Designing a minibinder against a Bacillota acetyltransferase

The surface this binder covers lies at the N-terminal end of 2,3,4,5-tetrahydropyridine-2,6-dicarboxylate N-acetyltransferase from Bacillota. A largely hydrophobic stretch leads into a helix bearing aromatic and aliphatic side chains, with lysines toward its far end. All structures and outcomes here are computed, with the effect of each sequence change inferred from a predicted complex rather than measured.

Target: MYRIGVAVMGLKNFIPHSIKRYFRLLKLRKKYNNCVISSYLVQNNVKLGQGVGIMRNADIRDGVEIGDYSYVSPNTVIASGTIGKFTSIGYNCQIGMFEHPINYVSTSPNVYSNRNIFGFEETWNEVYKPPYIGNDVWIGSNAVILQGVKIGDGAIVAAGAVVTKDVEPFSIVGGVPAKFIKKRFNNEKIKQLVDLSWWNLSVEEIKRYKSIFESKENWNFIDLQTEH

Starting binder, 87 residues: DDEFDELFDEWAREVERRLRNDMDRNDADERLRRLLRQWGRQFLRRMRRVFRPEVESLDELRRAARESMNAFFDLVDDLLDDYNDDD

The predicted pose of the binder on its target:
């Protein structure tokens, strides 16, 4: 009798993790019903724009903001940062991971943090510096983006790159540490894209430029803007 | 024990029926149905491990099984309420 009762009382702690994870995913899909959510690892204090895609096992942590029509591929971790619109983030990226002090005696949060195990005063009071990733950015798979980095609109981060410094708009960078490779376009075309900032246009306004978005290398917005 | 095995098979069928009814009433998708059936099998394995027909009477086992299944379905029902909840 008592042994059987003990087995029954243990049932409340026996809800499988697979069920908890699936219910979390369903709750996220209801909250972000204008997004495509395939990961249960989206924290509560996240801001997702319209049409955002969060793929399986992508881990989006508190304070992260992701703009309209951006996409996060599987297994990527975004620990901090603001991401713009129409940005594509590849597989297995690490963006805005927390850092440790490098010029203190210890690099261990068990020594320097407000939860240290020694009763010390907190000594690491780093100003929070999430990365900023602009609009229409392509971040290749396995890239690392450090805190404090600003990645300009239209930039491309090659796969496997470790970005430690700001990236200019419409620049392609790669390597470890990432270095400048080239601009995507000449200065005239870059100015057109910056002036228009097409990622801020409404869906109907973007459709007006259908022929340009369907073009390959020969696009030019100036011809359309000056016609009457 | 043949009597216990028959009784346990009866309990297994009851768990399967109640789960199917709960899933149907809540319009559960196929992934949720698979997860709940797997949980039901885990619950039944736990009952078979704990219940001892050589020590307990069949009446005691019947009463304990009913209590155990009711407790299990209280948890299932709580989860399925969340499945349909908009909050």

At the outset, the binder's second helix runs along target Y22, I19, F14 and L11, while its third reaches from target I4 to F23 and L26. Each variant carries two swaps in the binder and is compared with the reference, the best design so far. Because swaps come in pairs, any explanation of either one is an inference.

1. What happens with L35M+E60P, in the second and third helices? Result: The variant is predicted to bind much more weakly, and no reliable complex emerges. In the reference, binder L35 rests against target S18, I19 and Y22, where a more flexible methionine may fit less snugly. Binder E60 has no lasting target contact, but proline lacks a backbone NH and could disrupt its helix. The starting design remains the reference.

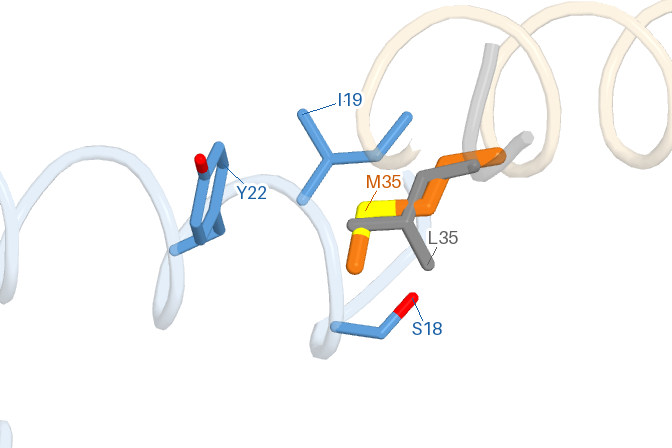
L35M beside target S18, I19 and Y22, with the old side chain gray, the new one orange and target residues blue. Throughout, dashed lines are the polar contacts of just the one model drawn; only those that persist from model to model count as bonds in the text.

2. How does D29F+D87T, in a loop and at the C-terminus, fare? Result: Predicted binding is far weaker, with no dependable placement on the target. Binder D29 lies against target Y22 and hydrogen-bonds to it, a bond that a phenylalanine side chain cannot make. Since binder D87 has no regular partner on the target, the swap at 29 is the likelier cause.

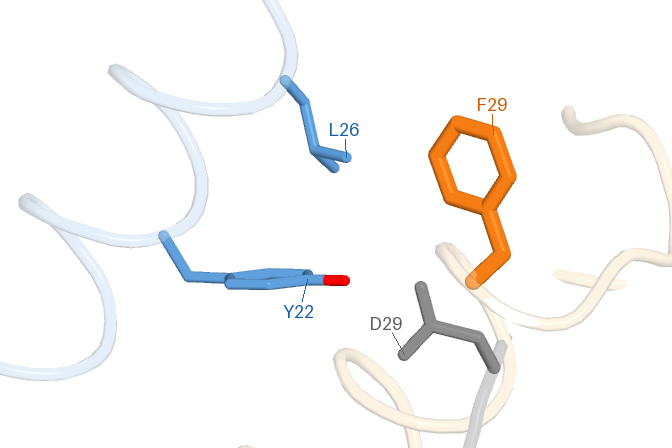
D29F with target Y22 and L26.

3. What about L61E+D87E, two new glutamates? Result: This pair is also predicted to bind much more weakly, and its position is uncertain. Binder L61, in the third helix, only grazes target I4, so the contacts alone explain little. A charge in place of leucine might unsettle the binder's own fold, whereas the terminal swap merely lengthens an acidic side chain.

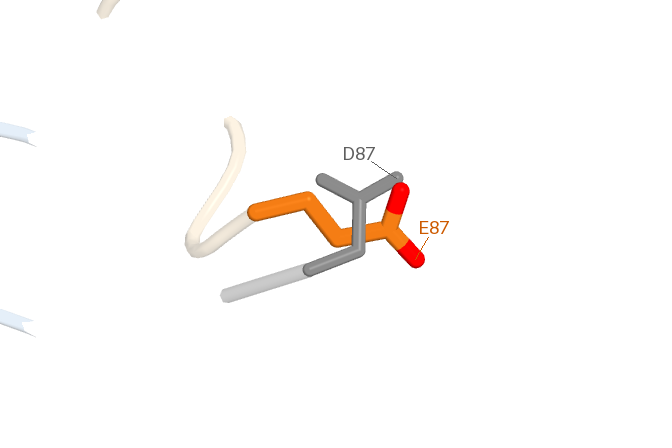
D87E, overlaid on the reference pose, with no target residue near enough to draw.

4. Where does F43E+L75W, one swap in each contacting helix, take the design? Result: Binding is expected to be far weaker, and the complex is not resolved with confidence. Binder F43 and L75 both meet target L11 in the reference, and L75 also touches target K12. Glutamate puts a charge into this hydrophobic cluster, while tryptophan may overfill it.

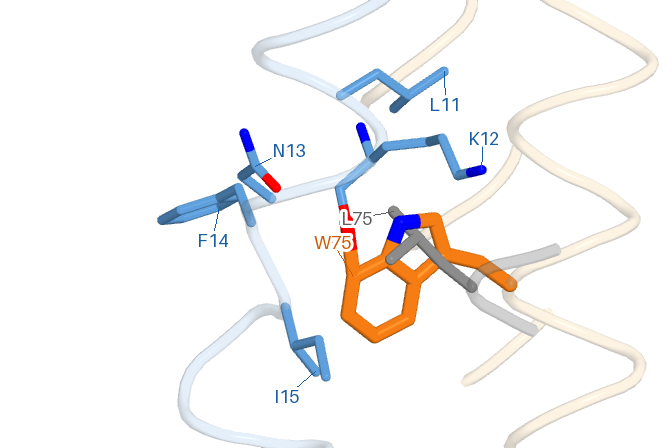
L75W among target L11, K12, N13, F14 and I15.

5. What comes of Y83V+D85E, near the C-terminus? Result: The variant is predicted to bind more weakly. Like the tyrosine, binder V83 contacts target F23 and L26, and its backbone now hydrogen-bonds to target K30. Position 85 loses its own backbone bond to that lysine. Elsewhere, binder D82 leaves target F23 and binder L75 trades target L11 for N13, while binder F51 and A71 pick up target V8 and K12. These mixed changes give no clear cause, though valine is short and poorly suited to helices.

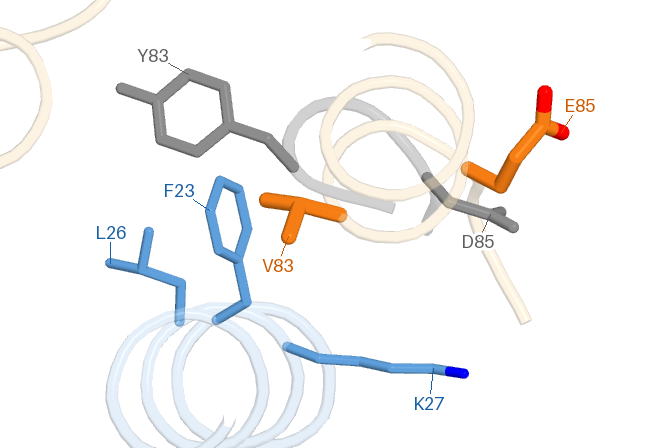
Y83V+D85E with target F23, L26 and K27, the old binder overlaid on the new pose.

6. What does R31F+L75V do? Result: Much weaker binding is predicted, without a trustworthy arrangement of the two chains. Binder R31, in the second helix, lies against target Y22; phenylalanine offers a ring but gives up arginine's charge and flexibility. Valine at 75 may fall short of target L11 and K12, which the leucine reaches.

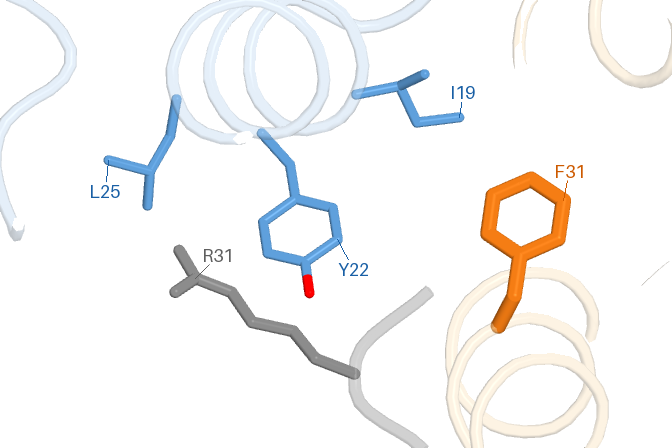
R31F, overlaid on the reference pose, with target I19, Y22 and L25.

7. How does the prediction respond to F51D+L80I? Result: The variant is predicted to bind far more weakly and has no settled position. Binder F51 covers target I4 from a loop, and a small, charged aspartate is a poor partner for isoleucine. Binder L80, in the third helix, has no consistent target contact at this stage, so suspicion falls mainly on the lost ring.

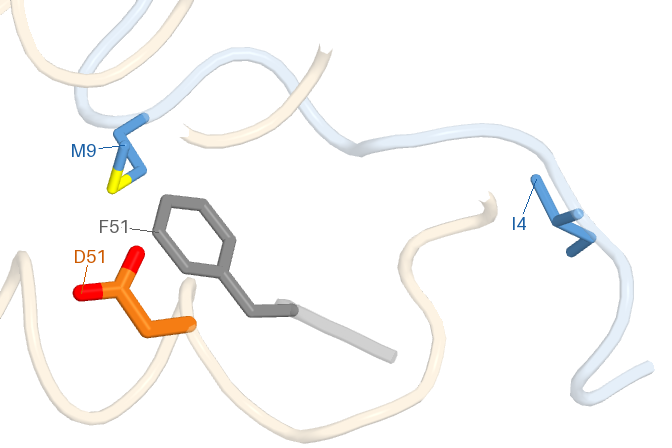
F51D near target I4 and M9.

8. And W39L+D87P, in the second helix and the tail? Result: Predicted binding weakens greatly, leaving no credible complex. Binder W39 spans target F14, I15, P16 and I19 and hydrogen-bonds to the backbone of that F14. Leucine has neither the broad face nor the ring NH, which probably matters more than a proline at the free end. The reference is still the starting design.

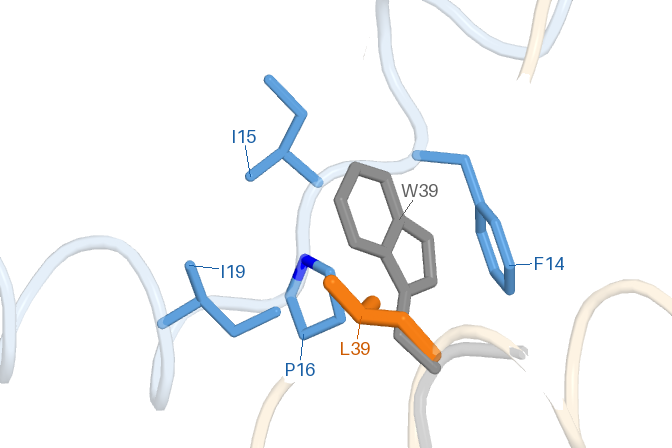
W39L, overlaid on the reference pose, with target F14, I15, P16 and I19.

9. What follows from L36M+Y83L, in the second and third helices? Result: This variant is predicted to bind much more tightly, and it becomes the reference, with both swaps carried forward. Binder L83 keeps the contacts with target F23 and L26, adds target K27, and takes over from binder D85 in bonding to target K30 through the backbone. Binder M36 brushes target F23 as well as I19. Binder D82 exchanges its contact with target F23 for a salt bridge to K27, binder L80 and L75 gain target F23 and I15 respectively, and binder E56 leaves target I4. Leucine may seat this end of the helix better than tyrosine, but neither swap can claim the gain alone.

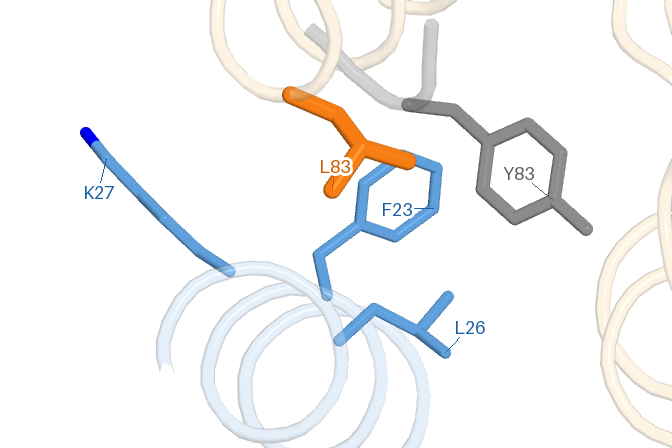
Y83L with target F23, L26 and K27.

10. How does L35N+R63Y compare with that reference? Result: It is predicted to bind much more weakly, with no reliable docking. Binder L35 lies against target Y22, and asparagine is shorter, polar and less favorable in a helix. Binder R63, in the third helix, makes no persistent target contact. Together with variant 1, this suggests that position 35 needs leucine's shape as well as its hydrophobicity.

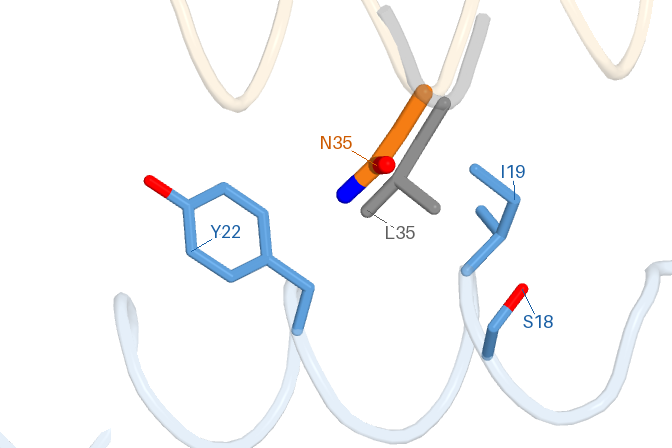
L35N beside target S18, I19 and Y22.

11. What is the effect of M36Q+L75F? Result: Far weaker binding is expected, and the binder's placement becomes uncertain. Glutamine puts a polar amide where binder M36 lightly meets target I19 and F23. Phenylalanine brings a rigid ring to the spot where binder L75 fits against target K12 and I15. Either could disturb the packing.

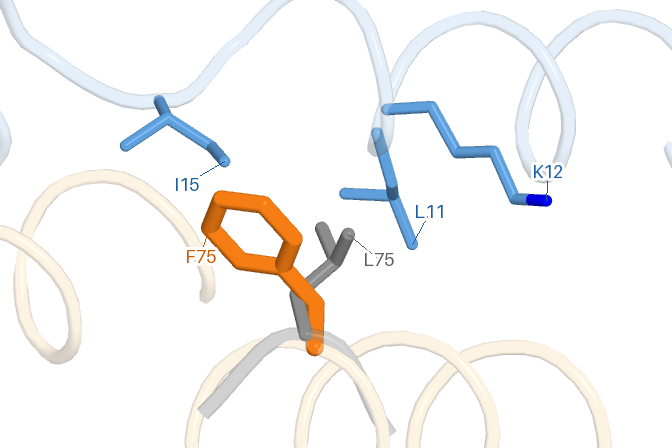
L75F, overlaid on the reference pose, with target L11, K12 and I15.

12. What happens when the third helix takes A71G+L75Y? Result: The design is predicted to bind much more weakly. Binder Y75 still touches target K12 and adds a hydrogen bond to its backbone, but loses target I15. Glycine at 71 gives up a faint contact with target V8 and may loosen the helix. A new hydrogen bond need not pay for lost packing. Larger and smaller residues at 75 have both accompanied losses, hinting at a leucine-sized space.

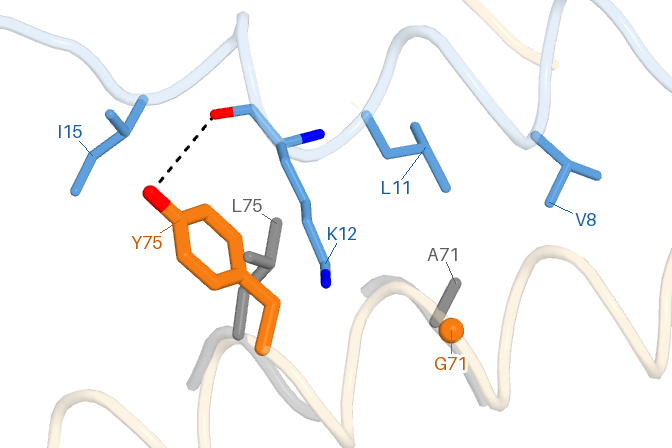
A71G+L75Y with target V8, L11, K12 and I15.

13. How does V50A+L83M turn out? Result: Predicted binding is again far weaker. Alanine at 50, in the second helix, scarcely reaches target A7, which the valine contacts well. Binder M83 holds on to target F23 and L26 but loses both the contact with target K27 and the backbone bond to K30. Every residue tried at 83 touches the first two, so leucine's additional contact with target K27 may be what distinguishes it.

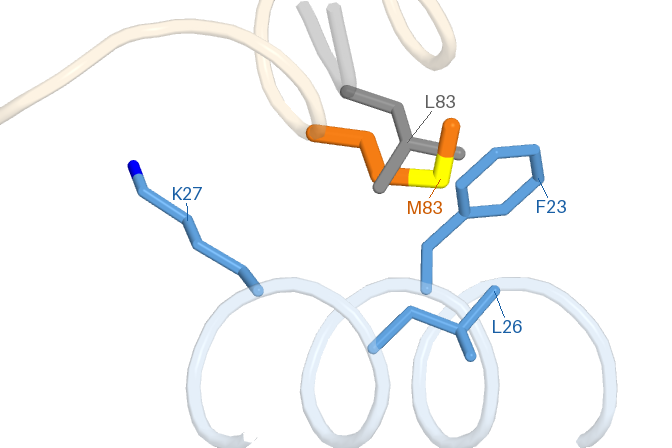
L83M with target F23, L26 and K27.

14. What do L32I+E54Q, in the second helix and a loop, bring? Result: The variant is predicted to bind much more weakly. Binder L32 contacts target Y22 and F23, whereas I32 meets target L26 instead, and binder D29 loses its hold on Y22, hydrogen bond included. Binder Q54 newly touches target R3 and I4, binder V50 gains target L11, and binder L75 shifts from target K12 to N13. Those additions apparently do not compensate. Isoleucine branches closer to the backbone than leucine, which may spoil the fit against the two rings.

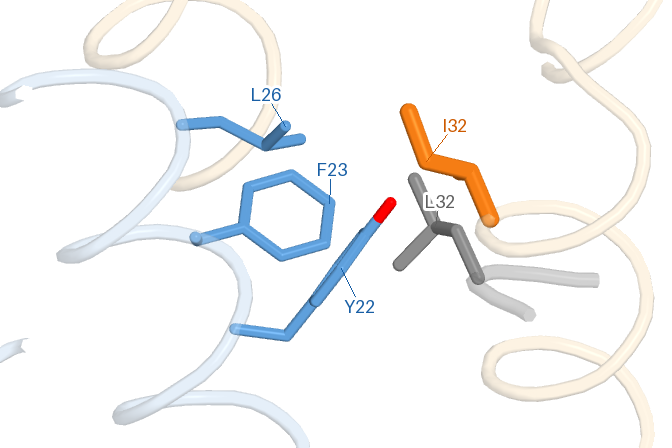
L32I with target Y22, F23 and L26.

15. Where does L80F+N84R, both in the third helix, lead? Result: Tighter binding is predicted, and the variant becomes the reference with both swaps retained. Binder F80 meets target F23 as the leucine does, plausibly with a broader, ring-to-ring contact. Binder R84 keeps the backbone hydrogen bond to target K30, and binder D82 adds a backbone bond to target K27. Arginine favors helices more than asparagine and may steady this end, though the two contributions cannot be separated.

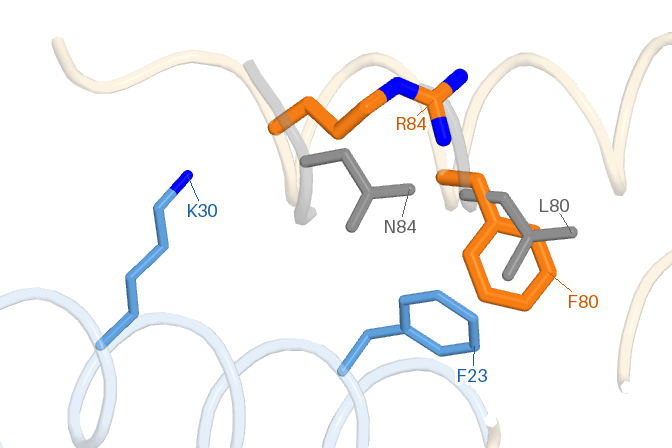
L80F+N84R with target F23 and K30.

16. What does R31L+S68N make of this reference? Result: It is predicted to bind far more weakly, and no convincing complex forms. Leucine removes the long, charged side chain of binder R31 from beside target Y22; as in variant 6, a hydrophobic replacement here accompanies a loss. Binder S68, in the third helix, just skims target M9 and L11, where the larger asparagine may crowd them.

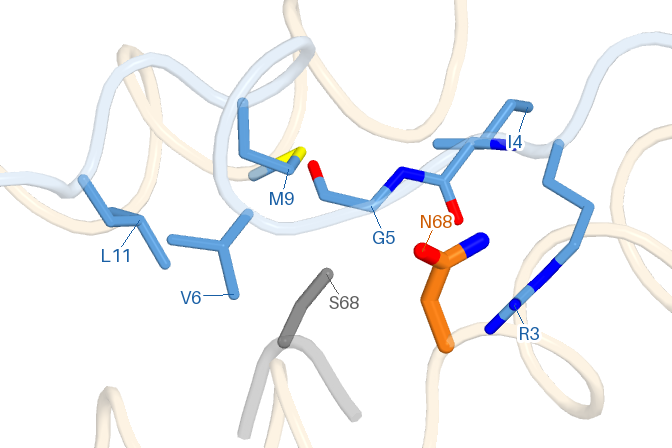
S68N, overlaid on the reference pose, with target R3, I4, G5, V6, M9 and L11.

The best design overall is variant 15, carrying L36M+L80F+Y83L+N84R. It is predicted to bind much more tightly than the starting design, through a confidently modelled interface.

Final binder: DDEFDELFDEWAREVERRLRNDMDRNDADERLRRLMRQWGRQFLRRMRRVFRPEVESLDELRRAARESMNAFFDLVDDLFDDLRDDD

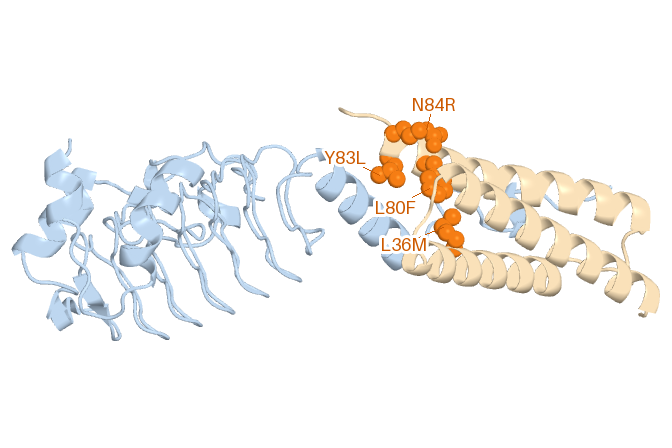
The whole final complex, with the target pale blue, the binder pale orange and side chains that differ from the start as orange spheres.

What does this target want from a binder? The predictions favor hydrophobic cover along its N-terminal stretch. In the final model, binder F43, M47, V50 and F51 gather around target M9, whose backbone bonds to binder R46, and F51 also covers target I4. A broad aromatic, binder W39, spans target F14, I15, P16 and I19, with binder M36 beside I19 and a leucine at 75 against I15.

On the target helix, Y22 is served by binder leucines at 32 and 35, arginine at 31 and a hydrogen-bonding aspartate at 29. Target F23 takes binder L32, L79, F80 and L83, the last also reaching target L26 and K27. Beyond that patch, binder D82 and D86 form salt bridges with target K27 and K30 respectively, backed by hydrogen bonds from the binder's backbone at 82 to 84.

Although no swap is tested alone, the predictions argue against charged or polar residues in the hydrophobic contacts, a smaller side chain at 39, hydrophobic replacements at 29 and 31, and proline or glycine within the third helix. They also discourage treating hydrophobic residues as interchangeable: at 32, 35, 75 and 83, the favored designs have leucine.